Client: What surface of the target does this minibinder cover?

Consultant: The target is a predicted transglutaminase-like cysteine proteinase from Microbulbifer yueqingensis. The binder's first and fourth helices cover strands bearing aromatic and aliphatic side chains, bordered by charged loops. All structures and outcomes here are computed, with no experiment behind them.

Client: This is the target: MGTCSFYRLCSCLGVLRQARGFGLPAVFCSLLATGMLWASREALLPAGLAENMSTRYGAGASERLHRWEAVVLGERGSHGAERLGSVNRFLNRMTFVSDREHWQLADYWATPAEFLATGAGDCEDYALAKLFSLYLAGTPLSRLRLMYVEALPQGEPHMVLLYTPEGGEPLVLDNLNGEILPASARTDLRPVYSFNGAGLWLNNQPGGEKPVPRYRGSRLWDNVVARMRREGFDL

And this is the starting binder: MSKRQRFNVHAFIKLIEENLGDDEEKVEELKKAILEFMKNNPDIDDAEELVKAIYEIIKKIKPNEAEYLYEILKVMVLQ

Predicted structure:
């Protein structure tokens, strides 16, 4: 019984021995196939970016960038409220700091990688990072805009992300309010204009917006996109 | 409400900053000139007159951007 079962087991191992140039060809082929499937899955972070950011901004940069990567890749299989919620909650954990204090520049828009690497930024940095996180997760750019608003009652300048679903009202993602609400429910915000790489829309009247004809783009937007491409993102 | 009163000059200034930040000295000069004009001319009620006056300021300081900013200004003030 045992010796015959052992001889049959040896015959199975004999098949492995017949492939003895590789010793374990089935295991090797499985590992290669698994590795090939794993390698076919697109990584978000360009090679060397997390390391470069750690050199520039400190050891926490790589951790935040890898957590950001995990969130974005994890949301490629989702959509709608789940994706919006995950991205908004994650990025809202970053620290608010004014551009002058943080970048030592009066008007600097961080790339998502710079924002995550430092763990801090102002309202434009949050809104940009959310926009590109959703875009990299698979949300069409045509559904995403940065929106300049005045925060009432003081009228303080603020910037938020506007998401327009296929059906229903536009939604606001905001670093100052973690709840994702329709723009019509955010009565504390007065919309002034919104934009993305393709257009500029002005909000002169209640319930209306007007496209600017022959939109030429935004210098700050084009600069952020160019810097993201130099970081290695495919935009 | 008059079209003058609906003109959000501070939003227009913000758009200038975002679109024309490539010459910071000239951008600051333009922003200051527009704000000073609005402060010193509170009685201009005619929306077309207001738009044309601001356009002349833009042409003096940032002539290469004047037509583009004029289109934005017309939408903000006249529409």
């Amino acid at each position: 019984m045992g010796t015959c079962s052992f001889y049959r087991l040896c015959s199975c191992l004999g098949v492995l021995r017949q492939a003895r140039g590789f010793g374990l060809p089935a295991v090797f082929c499985s590992l290669l196939a698994t590795g090939m499937l794993w390698a076919s899955r697109e990584a978000l972070l360009p090679a060397g970016l997390a390391e470069n950011m750690s050199t520039r901004y400190g050891a926490g940069a790589s951790e935040r960038l890898h957590r950001w990567e995990a969130v974005v890749l994890g949301e490629r299989g989702s959509h709608g409220a789940e994706r919006l919620g995950s991205v908004n909650r994650f990025l809202n954990r970053m620290t608010f700091v004014s551009d002058r204090e943080h970048w030592q520049l009066a008007d600097y828009w961080a790339t998502p990688a710079e924002f995550l690497a430092t763990g801090a930024g102002d309202c434009e940095d949050y809104a940009l990072a959310k926009l590109f996180s959703l875009y990299l997760a698979g949300t069409p750019l045509s559904r995403l805009r940065l929106m300049y608003v005045e925060a009432l009652p003081q009228g303080e300048p603020h910037m938020v992300l506007l998401y327009t679903p296929e059906g229903g009202e536009p939604l606001v993602l905001d670093n100052l309010n973690g709840e994702i609400l329709p723009a019509s429910a955010r009565t504390d915000l007065r919309p002034v204009y919104s934009f993305n790489g393709a257009g500029l829309w002005l909000n002169n009247q209640p319930g209306g917006e007007k496209p600017v004809p022959r939109y030429r783009g935004s210098r700050l937007w084009d600069n952020v996109v160019a810097r993201m491409r130099r970081e290695g993102f495919d935009l | 409400m008059s079209k003058r009163q609906r003109f959000n000059v501070h939003a227009f200034i913000k758009l200038i900053e975002e679109n024309l930040g490539d010459d910071e000295e000239k951008v600051e000069e333009l922003k200051k000139a527009i704000l000073e004009f609005m402060k010193n001319n509170p009685d201009i009620d005619d929306a077309e007159e207001l738009v044309k006056a601001i356009y002349e300021i833009i042409k003096k300081i940032k002539p290469n951007e004047a037509e583009y900013l004029y289109e934005i200004l017309k939408v903000m003030v006249l529409q």

What does K62A do to it? Binder K62 sits in a loop, with no steady target contact.

Consultant: The mutant is predicted to bind more tightly and becomes the running best. A62 makes no steady contact either, but target R219 gains a backbone hydrogen bond from binder N19 and a salt bridge with binder E65. The benefit is probably indirect.

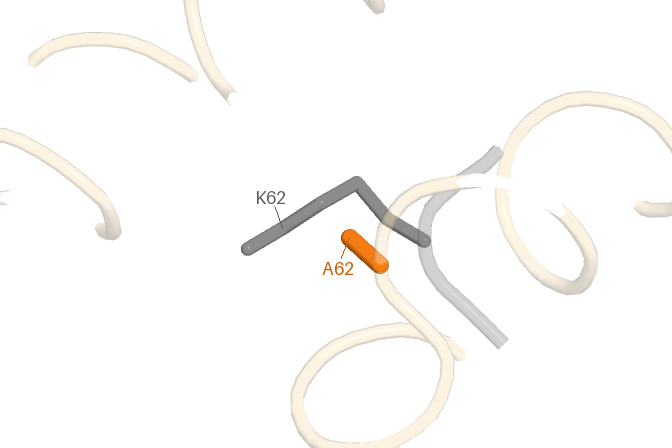
K62A, in the close-up colours of gray for the old side chain, orange for the new and blue for target residues, though none is near enough to draw here. The close-ups each come from a single predicted structure, whose polar contacts are dashed; the text follows the consensus of the predictions, so the two can differ.

Client: With A62 in place, what about V75Y? That valine, in helix 4, rests against target L202 and V212.

Consultant: It is inferior by the score. Tyrosine keeps L202 but trades V212 for target K210 and P213, and binder D22 loses its salt bridge to target R219. The ring may be too bulky for the valine's niche.

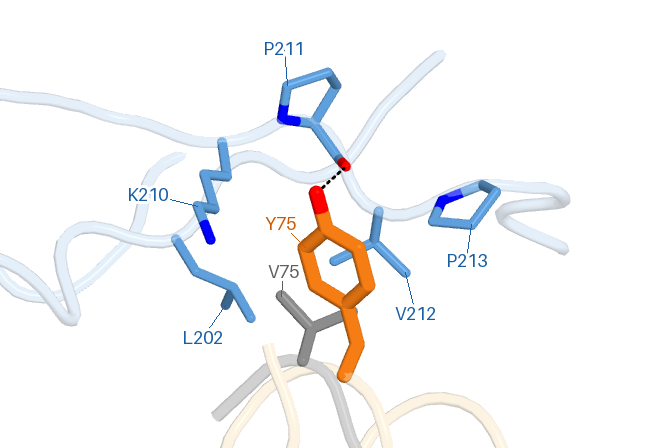
V75Y with target L202, K210, V212 and P213.

Client: Binder K14, in helix 1, pairs with target E124 and leans on Y148 and Y193. How does K14E fare?

Consultant: Predicted binding is far weaker, and no reliable placement emerges for the binder. Reversing the charge probably turns attraction into repulsion beside the target's acidic E124 and D107.

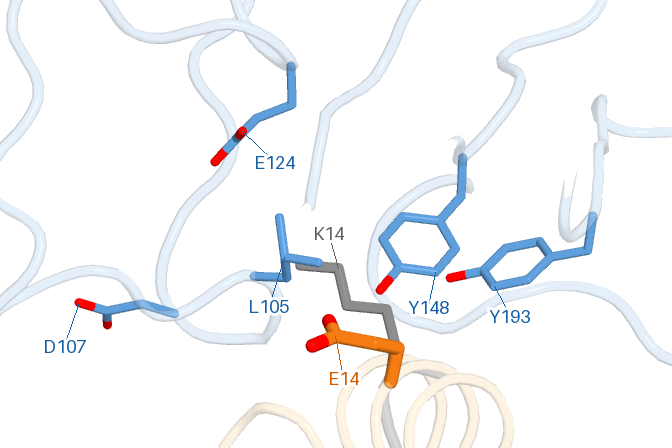
K14E with target D107, E124, Y148 and Y193.

Client: And E67Y, at a helix 4 position with no lasting target contact?

Consultant: This mutant is predicted to bind more weakly. The tyrosine only grazes target R214, while binder I72 loses its packing against target V212. The ring seems to offer little in return.

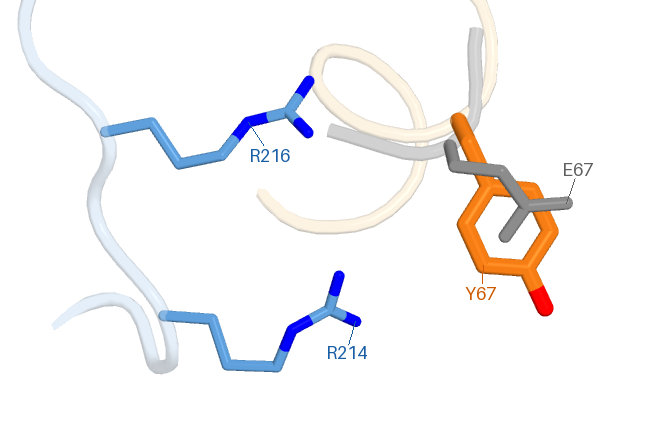
E67Y with target R214 and R216.

Client: Nearby, binder E65 forms that salt bridge with target R219. What comes of E65F?

Consultant: By the score it is far inferior. Phenylalanine lies against R219 but cannot pair with its charge. The N19 bond to R219 also goes, as does binder K14's packing on target Y193, so the disturbance appears to spread into helix 1.

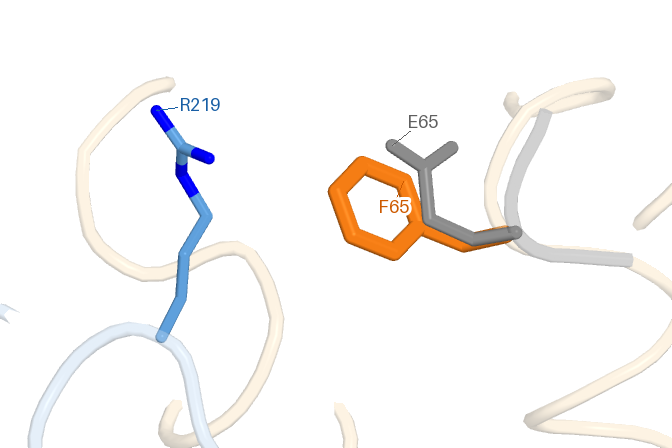
E65F with target R219.

Client: What about K14V, replacing the lysine that touches target E124, Y148 and Y193?

Consultant: It is predicted to bind far more weakly. Valine still meets both tyrosines, but the salt bridge is gone, and binder E18 loses its contact with target W109 and its backbone bond to R219. Together with K14E, this suggests the position needs a long, positive side chain.

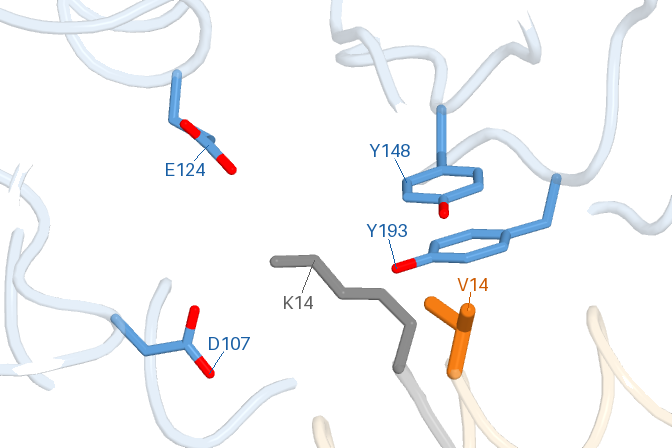
K14V with target D107, E124, Y148 and Y193.

Client: Binder L20, in helix 1, just brushes target R219. Does L20I matter?

Consultant: Predicted binding is essentially unchanged, so the running best keeps leucine. Isoleucine brushes R219 too, and so marginal a contact probably cannot distinguish these similar side chains.

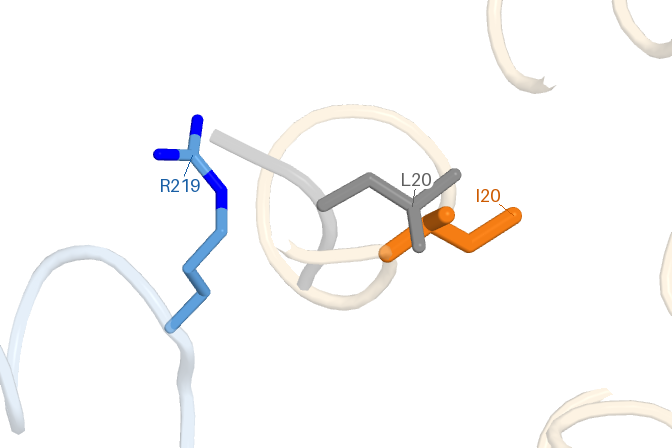
L20I with target R219.

Client: Its loop neighbour G21 lightly touches target R219 and L220. What happens with G21S?

Consultant: The mutant comes out inferior by the score. Serine retains only the faint R219 contact, and both binder N19 and E65 lose their bonds to that arginine. Glycine may allow a backbone turn that serine resists.

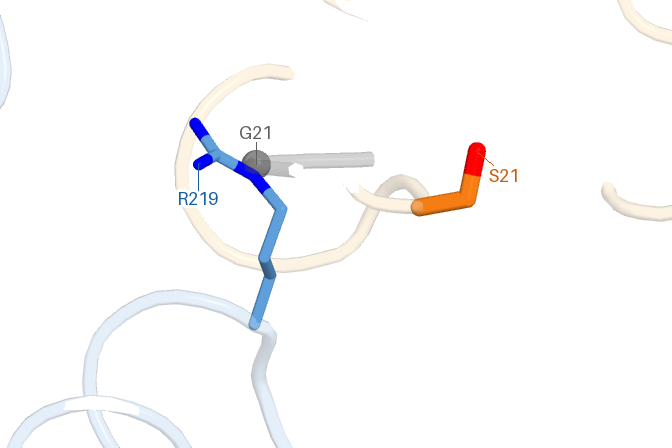
G21S with target R219, the old binder laid onto the new pose.

Client: How about E67V, where the binder's glutamate has no steady partner on the target?

Consultant: Weaker binding is predicted. Valine finds no partner either, and the bridge from binder D22 to target R219 disappears. The contacts do not readily explain this, though both substitutions at 67 remove a negative charge near target arginines.

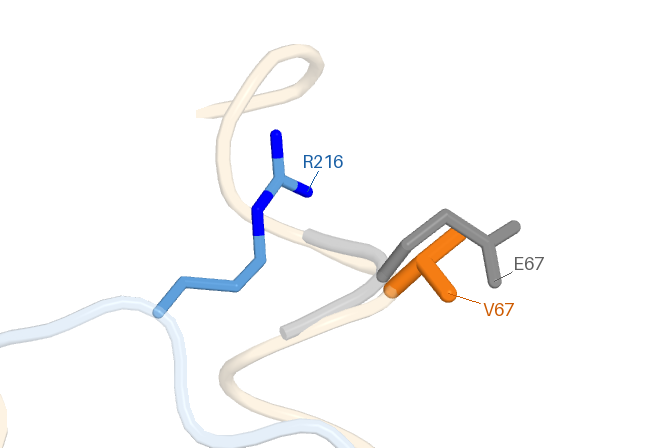
E67V with target R216.

Client: Binder L15, in helix 1, nestles against target Y193 and L200. What does L15E do?

Consultant: It is far inferior by the score, and the binder has no dependable pose. A carboxylate would probably pay heavily for leaving water to sit on this hydrophobic patch.

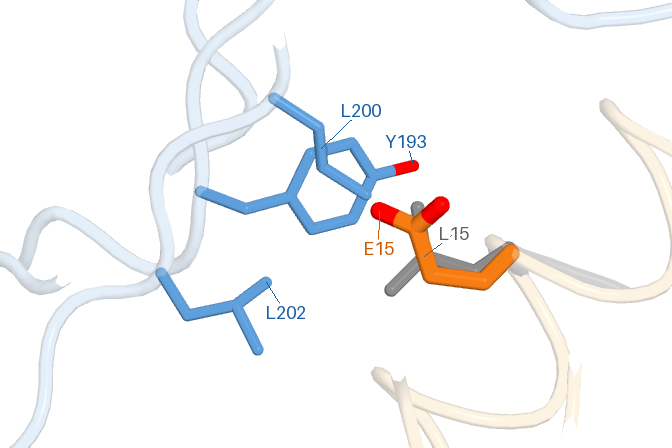
L15E laid onto the earlier design's pose, with target Y193, L200 and L202.

Client: And R6N? That helix 1 arginine hardly reaches target Q205.

Consultant: The score is about level, and the substitution is not kept. Asparagine skims target N204, and binder M76 gains a backbone hydrogen bond to N204. Position 6 looks peripheral.

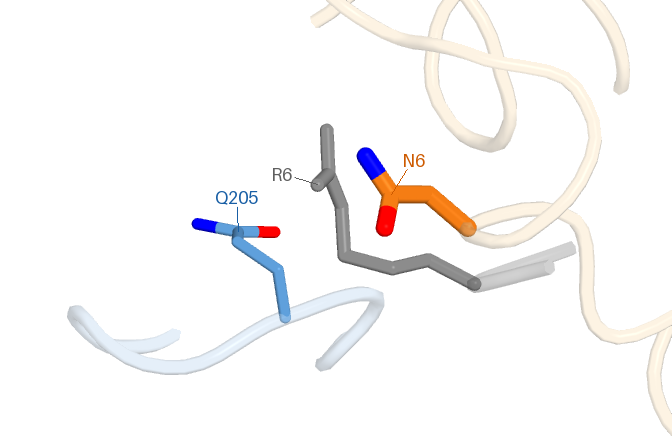
R6N with target Q205.

Client: What of D22G, in the binder loop where the aspartate pairs with target R219?

Consultant: It is predicted to bind about as tightly as the running best, which stays as it is. Glycine has no steady contact, so the bridge seems dispensable. Its loss alone is therefore unlikely to explain V75Y or E67V.

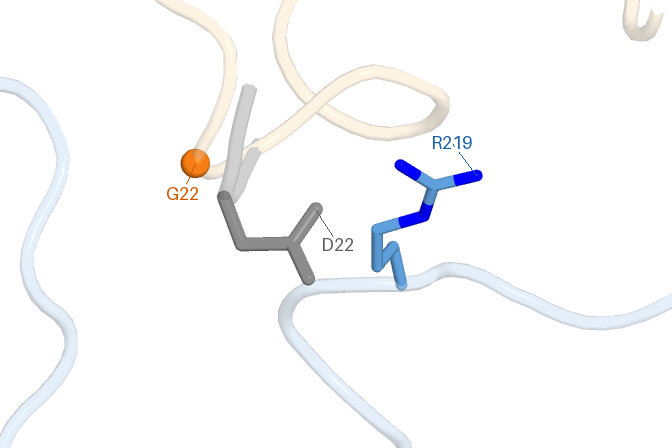
D22G with target R219.

Client: How does L15V fare, at the leucine lying on target Y193 and L200?

Consultant: The prediction is for far weaker binding, with no trustworthy pose. Since valine and glutamate both fare badly, being hydrophobic is apparently not enough. Leucine's reach and shape probably matter too, and valine is less suited to a helix.

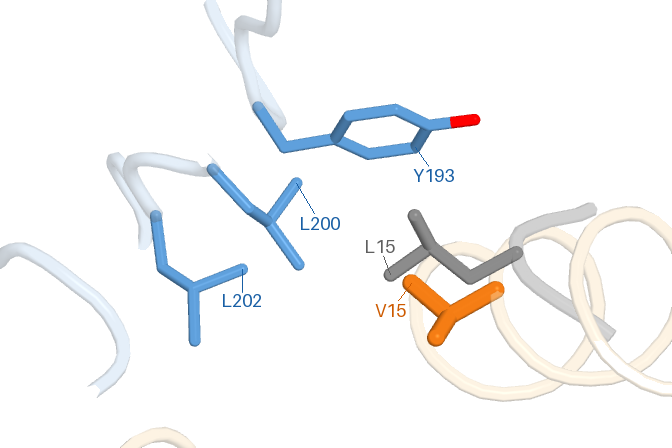
L15V laid among target Y193, L200 and L202.

Client: And V75W, at the valine touching target L202 and V212?

Consultant: This one is inferior by the score. Tryptophan keeps both contacts and adds target K210 and P213, while binder M76 and Q79 gain backbone hydrogen bonds to target N204 and Q205. However, binder I72 loses target V212, and the D22 bridge goes. As with tyrosine, a large ring probably crowds this spot, despite touching more of the target.

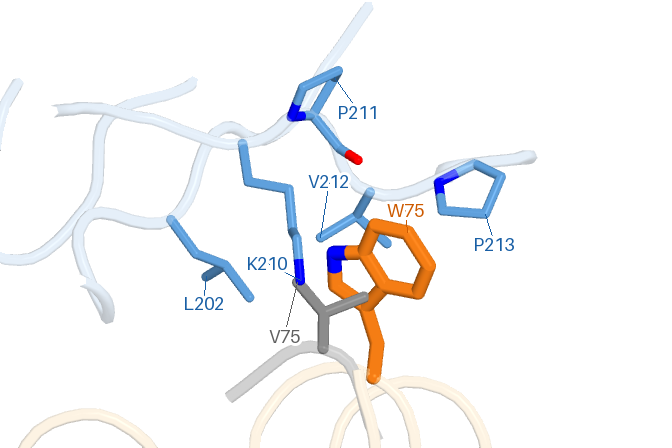
V75W with target L202, K210, V212 and P213.

Client: Binder N8, in helix 1, hydrogen-bonds to target E150. What follows from N8M?

Consultant: The mutant is predicted to bind far more tightly and becomes the running best. Methionine packs against target V192, and the binder shifts. Binder K3 now bonds to the backbone of target Q154, and binder R4 pairs with target E150, though it also nears the like-charged R190. Binder K14 and E18 stop packing on target Y193, and E18 loses its backbone bond to R219. A hydrophobic side chain plausibly suits V192, but the rearrangement may contribute as much.

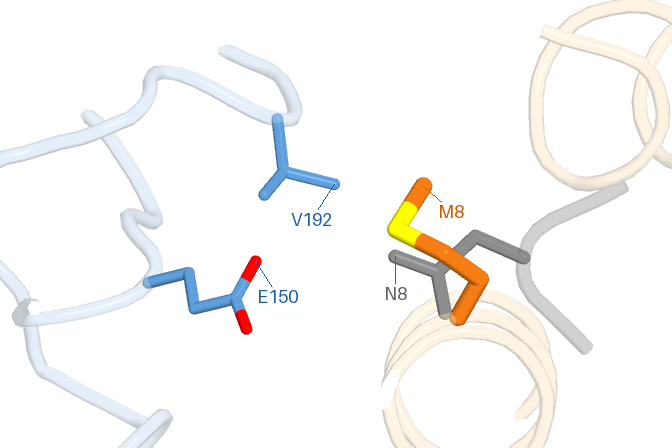
N8M with target E150 and V192.

Client: With M8 carried forward, what about I72A? That helix 4 isoleucine sits on target L202 and V212.

Consultant: Binding is predicted to be weaker. Alanine keeps only L202. Binder E18 gains contact with target F195, but binder F7 loses target V192, and binder Y68 loses its bond to the backbone of target P213. Alanine is probably too short to span the hydrophobic patch.

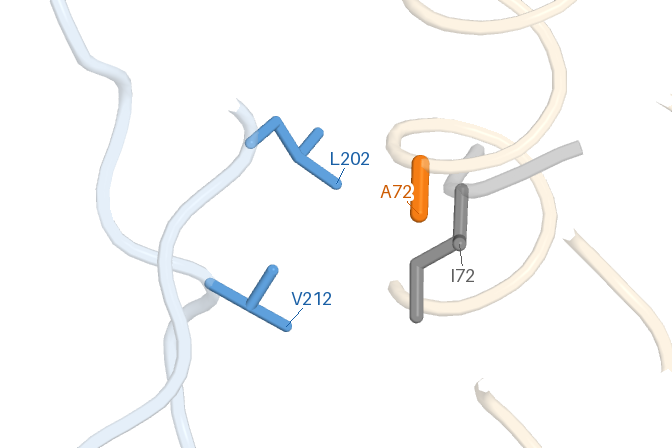
I72A with target L202 and V212.

Client: Which design is best overall?

Consultant: K62A+N8M, which is far superior to the start by the score and has a confidently predicted interface: MSKRQRFMVHAFIKLIEENLGDDEEKVEELKKAILEFMKNNPDIDDAEELVKAIYEIIKKIAPNEAEYLYEILKVMVLQ

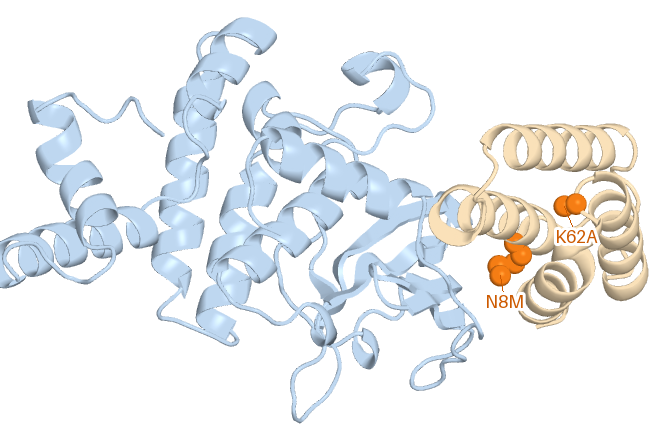
The whole final complex, with the target pale blue, the binder pale orange and the side chains that differ from the start as orange spheres.

Client: So what does this target want from a binder?

Consultant: The predictions favor hydrophobic side chains of the right size along its strands. In helix 1, that means methionine at 8 against target V192 and leucine at 15 against Y193 and L200. Binder F7 and A11 also cover target Y148, though neither is varied here. In helix 4, isoleucine at 72 spans target L202 and V212, and a compact valine suits 75.

They also favor lysine at 14, facing the target's acidic patch, where it pairs with E124 initially and D107 in the final pose. Alanine at 62, glycine at 21 and glutamate at 65 and 67 are preferred, although none is a notable contact in that pose.

They disfavor removing the positive charge at 14, charging or shortening 15, trimming 72 to alanine, and putting aromatic rings at 65, 67 or 75.